# Mutations at the interface of a minibinder and a HicB family antitoxin

Target, a type II toxin-antitoxin system HicB family antitoxin from Glycomyces (possibly a single domain): MRYKAIAEAAPEGGWVVAVPSLKGAVTQGEDRADAEFMARDLVATILDTPVESVEITLTEVGGGGVEAVVEAWHAKEWT

Starting binder, 71 residues: MSRLELNALVRVGGQRVKAKATLVRDEPGKVSLEISDKGRSVVVDRKEHVSDVFDVLKLVKEVVERFLALQ

Folding the sequences together gives this model.
């Protein structure tokens, strides 16, 4: 199962990551590869499924991108 | 009144910790944290100016470091 994740560079280093299709799913990574790993682990944990069954497509976004996802979760349903 | 629950996964000292953070829409500086680790739950109610997810994740890491790094 493939999930899109977005990653935004944090001012103090590292990445903030969100999985838009899973309401409330957020994590962090030290670099882009770590962000992808953490996103995969996050999805597997939320869905209670083996990490091997999860594929992540990670997209780097500019400042405010993760907040836009959070605002969408807050304002609308993702169905 | 409306609230958003975040399922945050953070890494502290090589450990992955899942935390639930609640943002209350009518009180944007208030964050309630529930930290779940091996059946243990701790709730911390912080009234800091936490306005985005980056600040929430930073707060979660700080709380976890304080409670778990007592060695």
């Amino acid at each position: 199962m493939r999930y899109k994740a977005i990653a935004e560079a944090a001012p103090e280093g590292g990445w903030v990551v969100a999985v838009p299709s899973l309401k409330g799913a957020v994590t962090q990574g030290e670099d882009r590869a770590d962000a992808e790993f953490m996103a995969r682990d996050l999805v597997a944990t939320i869905l209670d499924t083996p990490v091997e069954s999860v594929e992540i497509t990670l997209t780097e976004v500019g400042g405010g991108g993760v907040e836009a996802v959070v605002e969408a979760w807050h304002a609308k349903e993702w169905t | 009144m409306s609230r958003l629950e975040l399922n945050a996964l953070v890494r502290v000292g090589g450990q992955r910790v899942k935390a639930k953070a609640t943002l209350v829409r009518d009180e944007p500086g208030k964050v309630s944290l529930e930290i779940s680790d091996k059946g243990r739950s701790v709730v911390v109610d912080r009234k800091e100016h936490v306005s985005d997810v980056f600040d929430v994740l930073k707060l979660v890491k700080e709380v976890v470091e304080r409670f778990l790094a007592l060695q």

In the starting model, the binder's first strand paired with the target backbone at G24 and V26, beside a central target helix bearing D34, M38 and D41. The binder's N-terminal segment lay against target W73 and H74, and its helix covered target A10, P11 and V16.

The structures and binding effects described here, however plausible, were computed rather than measured. Each round mutated the parent sequence, the best binder up to that point.

## The first strand and its surroundings

In round 1, V10N with K61H was predicted to make the complex form less readily. Binder V10 and K61 had both rested against target Q28, which their replacements only grazed. The lost packing probably mattered, although neither mutation was tested alone. The parent was kept.

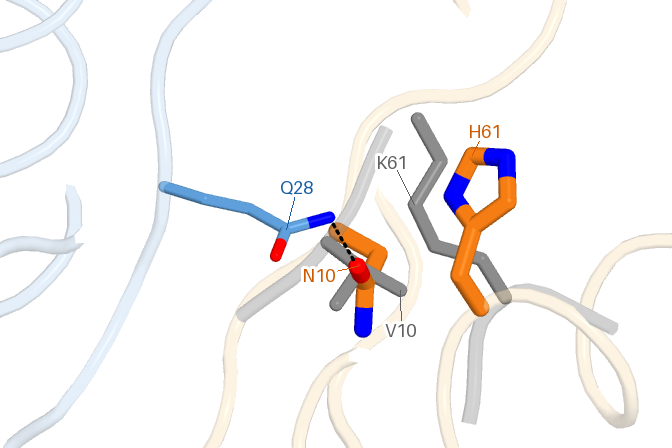
V10N and K61H beside target Q28, with old side chains in gray, new ones in orange and target residues in blue. The close-ups each come from a single predicted structure, whose polar contacts are dashed; some don't hold up in repeat predictions, and the text doesn't count them.

Round 2 combined V10P and R25E; predicted affinity fell far below that of the parent, which was retained. Binder V10 had contacted target Q28, and binder R25 target H74, but the variant could not be placed reliably. Proline lacks a backbone amide hydrogen and may have distorted the pairing strand.

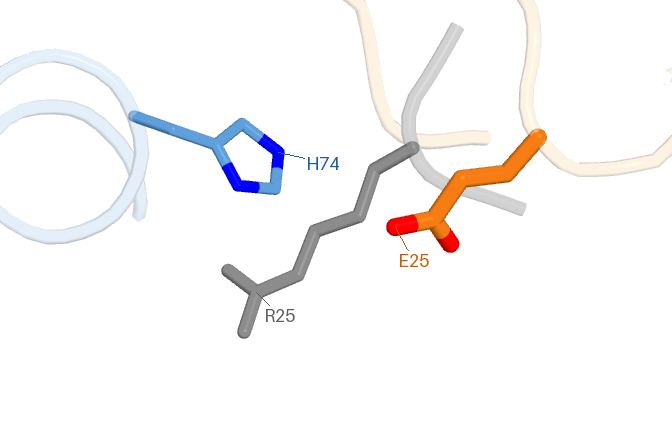
R25E with target H74.

In round 3, N7M with R11F was expected to bind less well than the parent and was dropped. Binder M7 preserved the backbone hydrogen bonds to target G24 and V26. Binder F11, however, lost the arginine's salt bridge to target D34 and scarcely reached target M38. Removing a positive charge opposite an acidic residue was the likelier cause.

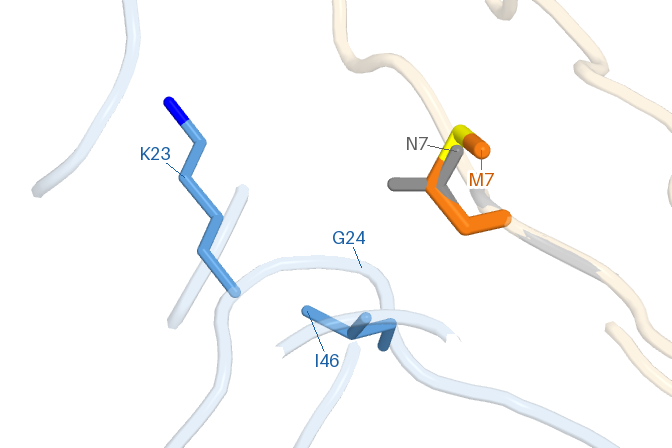
N7M with target K23, G24 and I46.

## The second strand and the target's central helix

In round 4, K18L with S32R probably raised affinity, according to the model. Binder L18 packed against target T45, which the lysine had only brushed, while position 32 made no stable contact before or after. Binder N7, R16 and L57 also gained packing on target I46, M38 and T27, respectively. Leucine plausibly suited the threonine's methyl group and its nonpolar surroundings. Both mutations entered the parent sequence.

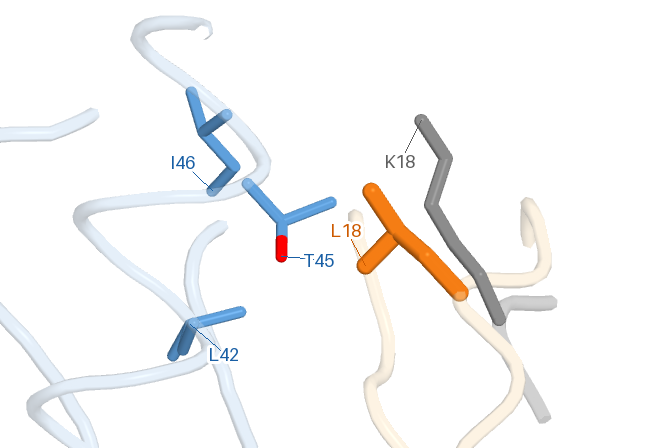
K18L with target L42, T45 and I46.

In round 5, A8G and R16Y rendered the modelled binder far less sticky toward the target and were discarded. Binder R16 had formed a salt bridge with target D41 and lain along target F37 and M38, whereas binder A8 had hardly touched target V26. No dependable arrangement emerged for the variant. Tyrosine's lack of charge, glycine's tendency to loosen a strand, or both could have been responsible.

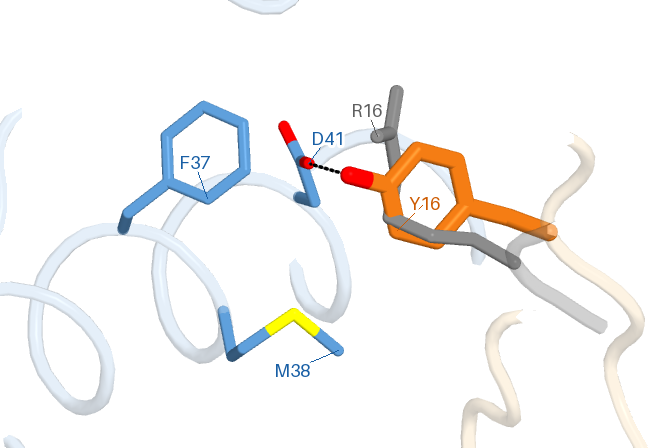
R16Y with target F37, M38 and D41.

## The N-terminal segment and outlying positions

In round 6, the prediction for L4F with E5M was, in a word, neutral. Binder L4 had contacted target W73, H74 and E77, of which F4 kept only H74, and position 5 still just skimmed target G24. Binder V53 gained a backbone hydrogen bond to target E67, perhaps offsetting the lost packing. The parent was unchanged.

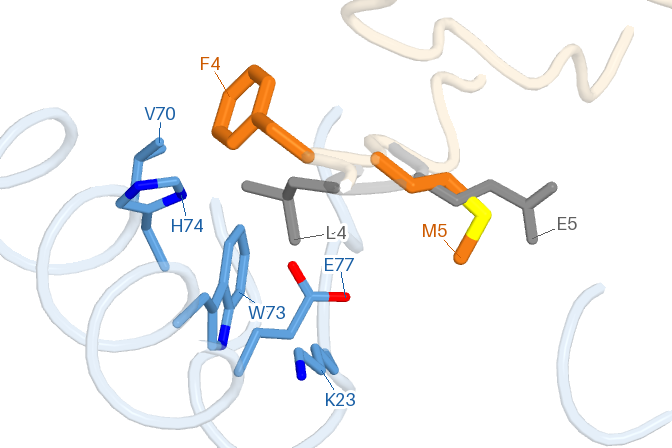
L4F and E5M with target K23, V70, W73, H74 and E77.

With M1S, L4M and N7L in round 7, the complex was expected to form more readily. Binder M4 lay against target V70, H74 and W78, suggesting that a flexible nonpolar chain fitted this partly aromatic surface. Nearby, binder E5 gained a backbone hydrogen bond to target H74, and binder L6 reached target V26 and V70. Binder L7 retained the strand pairing and the contact with target I46, while position 1 remained unengaged. All three mutations were carried forward, their separate contributions unresolved.

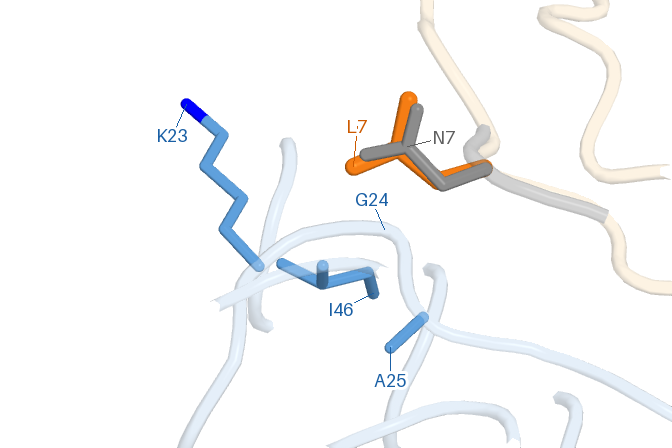
N7L with target K23, G24, A25 and I46.

Round 8 introduced K47E and V60A; computed affinity increased, and the variant became the parent. Neither position, in the binder's fourth strand and helix respectively, touched the target consistently before or after, so direct contacts did not explain the gain. Elsewhere, binder L7, L18 and L57 picked up packing on target G24, I46 and V26, respectively, while binder V53 lost packing on target E67 and V70.

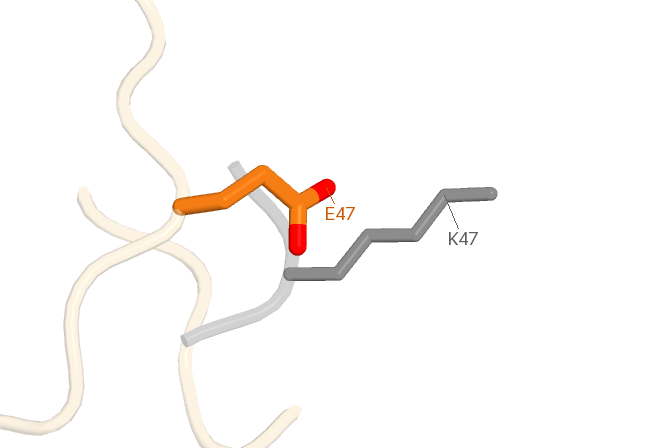
K47E, with the old binder laid onto the new pose and no target residue near enough to draw.

In round 9, E5V and R25P left predicted binding on par with the parent, which was kept. Binder V5 maintained the hydrogen bond to target H74, as a backbone interaction need not depend on glutamate. In a binder loop, P25 gave up the arginine's contact with target W78, which therefore appeared dispensable.

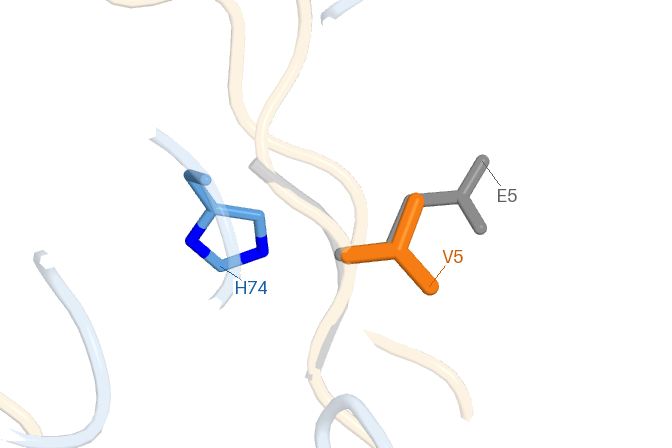
E5V with target H74.

## The first strand and the start of the binder helix

In round 10, R3A, D52E and V53I together probably lowered affinity, according to the model. Binder position 3 remained marginal, and binder E52 lost the aspartate's packing on target E67. The larger binder I53 added target V70 to its contacts, but the packing gained in round 8 disappeared. Extra bulk may have shifted the binder's seating. The mutations were not retained.

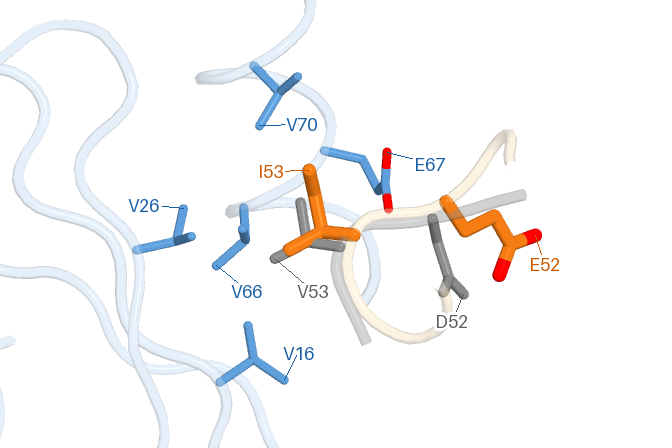
V53I and D52E with target V16, V26, V66, E67 and V70.

In round 11, S2K with L7E made the binder less sticky in the prediction, and the parent stood. Binder E7 kept the strand pairing but lost leucine's packing on target G24 and I46, while binder K2 only grazed target W78. A carboxylate was presumably a poor match for the nonpolar patch facing position 7.

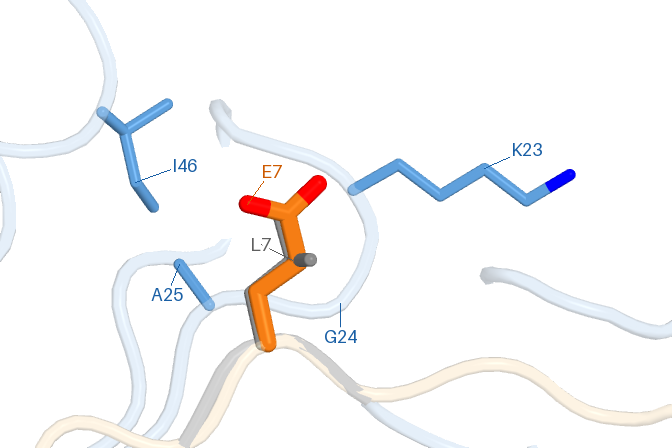
L7E with target K23, G24, A25 and I46.

For S2A with M4A in round 12, the computed verdict was simply worse. Binder A2 gained contact with target W78, but binder A4 reached only target H74, giving up V70 and W78. Binder L7 and L18 also lost some packing. Alanine seemed too short to replace methionine, and the pair was dropped.

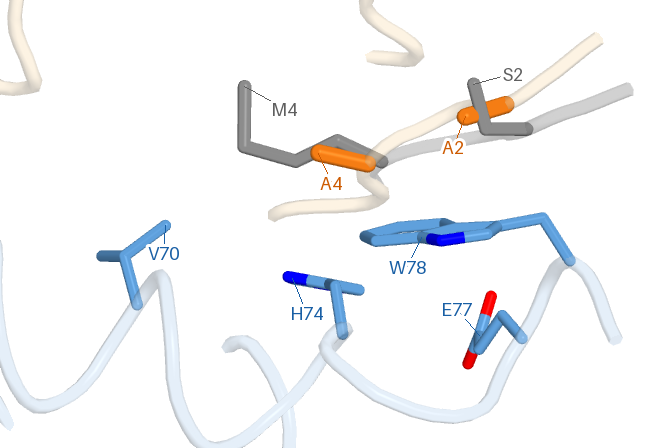
M4A and S2A with target V70, H74, E77 and W78.

With M4D, R11F and D52R in round 13, the complex was predicted to form less readily. Binder D4 retained only target H74, and binder F11 lost the salt bridges to target E30 and D34 along with packing on target M38. Binder R52 exchanged a like-charge contact with target E67 for a salt bridge to target E12, which apparently could not compensate. The parent was retained.

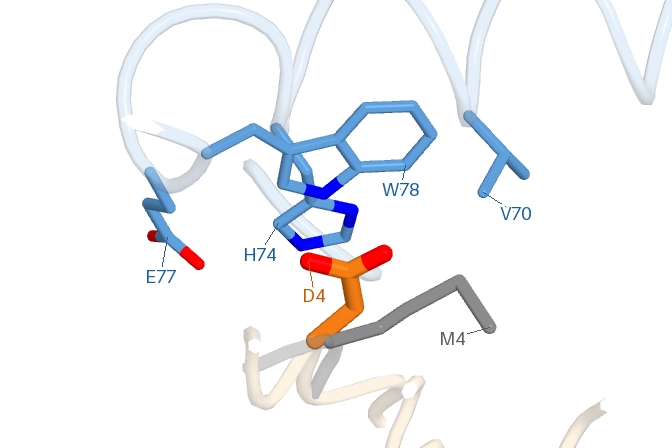
M4D with target V70, H74, E77 and W78.

Round 14 combined S2F, L9S and V53I; modelled affinity decreased sharply, and the variant was discarded. Binder S9 kept its backbone hydrogen bonds and touched target L42, but no longer covered target M38 and D41. Binder I53 lost the packing on target V16, V26 and V66, while binder F2 met target H74. Because V53I had preserved that packing in round 10, the small polar serine was the leading suspect for the larger decline.

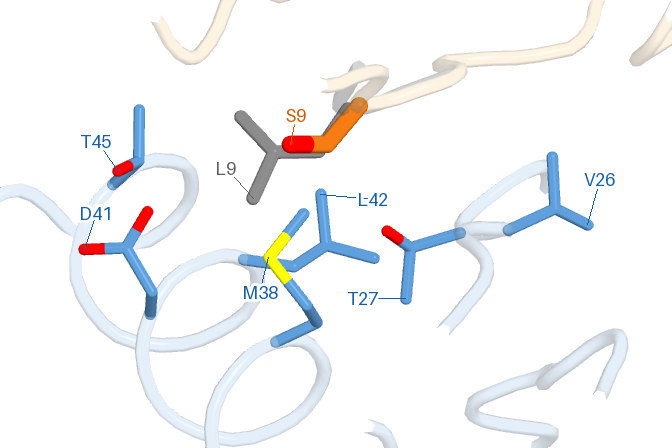
L9S with target V26, T27, M38, D41, L42 and T45.

In round 15, L7K with D52F was predicted to be inferior to the parent and was set aside. Binder K7 hydrogen-bonded to the backbone of target K23 and still touched target I46, but stopped packing on target G24. Binder F52 lay against target E67 without charge repulsion. Neither apparent benefit seemed to outweigh the losses, which included binder L18's contact with target I46.

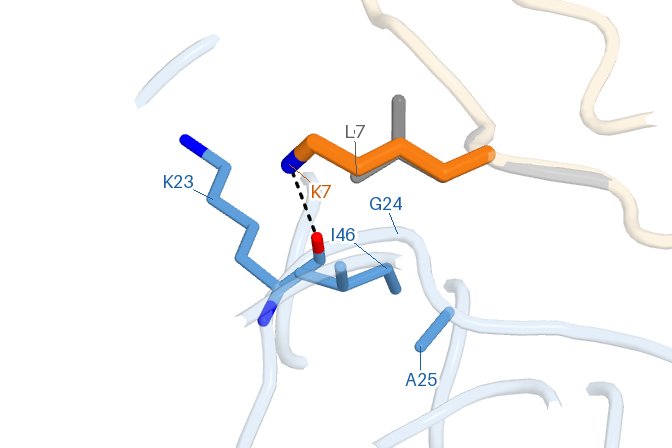
L7K with target K23, G24, A25 and I46.

In round 16, E5L with A8L probably reduced affinity in the model. Binder L5 lost the backbone hydrogen bond to target H74. Binder L8 pressed against target V26, while binder L6 came away from target V26 and V70. Since other nonpolar residues had been tolerated at position 5, crowding by L8 was the likelier explanation. The parent was kept.

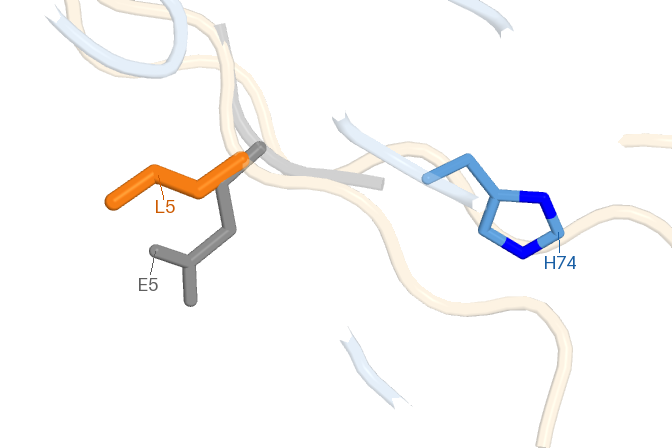
E5L with target H74.

## The interface as a whole

The best design came from round 8 and carried M1S, L4M, N7L, K18L, S32R, K47E and V60A. It was predicted to bind far better than the starting binder, with a confidently modelled interface.

Final binder: SSRMELLALVRVGGQRVLAKATLVRDEPGKVRLEISDKGRSVVVDREEHVSDVFDVLKLAKEVVERFLALQ

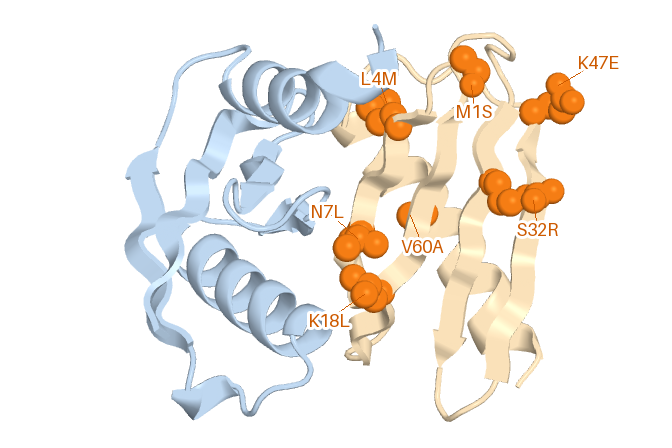
The final complex, with the target in pale blue, the binder in pale orange and side chains that differ from the start as orange spheres.

The predictions favored a binder strand paired with target G24 and V26 through positions 7 and 9, and surrounded by nonpolar packing. Methionine at 4 and leucine at 6 met the target's C-terminal helix, while leucines at 7, 9 and 18 covered its central helix. Binder V53, F54 and L57 covered the surface around target V16 and V26. Positive side chains at binder 11, 16 and 58 matched target E30 and D34, D41, and E12, respectively.

Although mutations were always tested in combination, the predictions argued against charge at binder position 7, short or polar residues at 4 and 9, and aromatic replacements for the arginines at 11 and 16. They also disfavored glycine or proline within the pairing strand and added bulk at 8 or 53.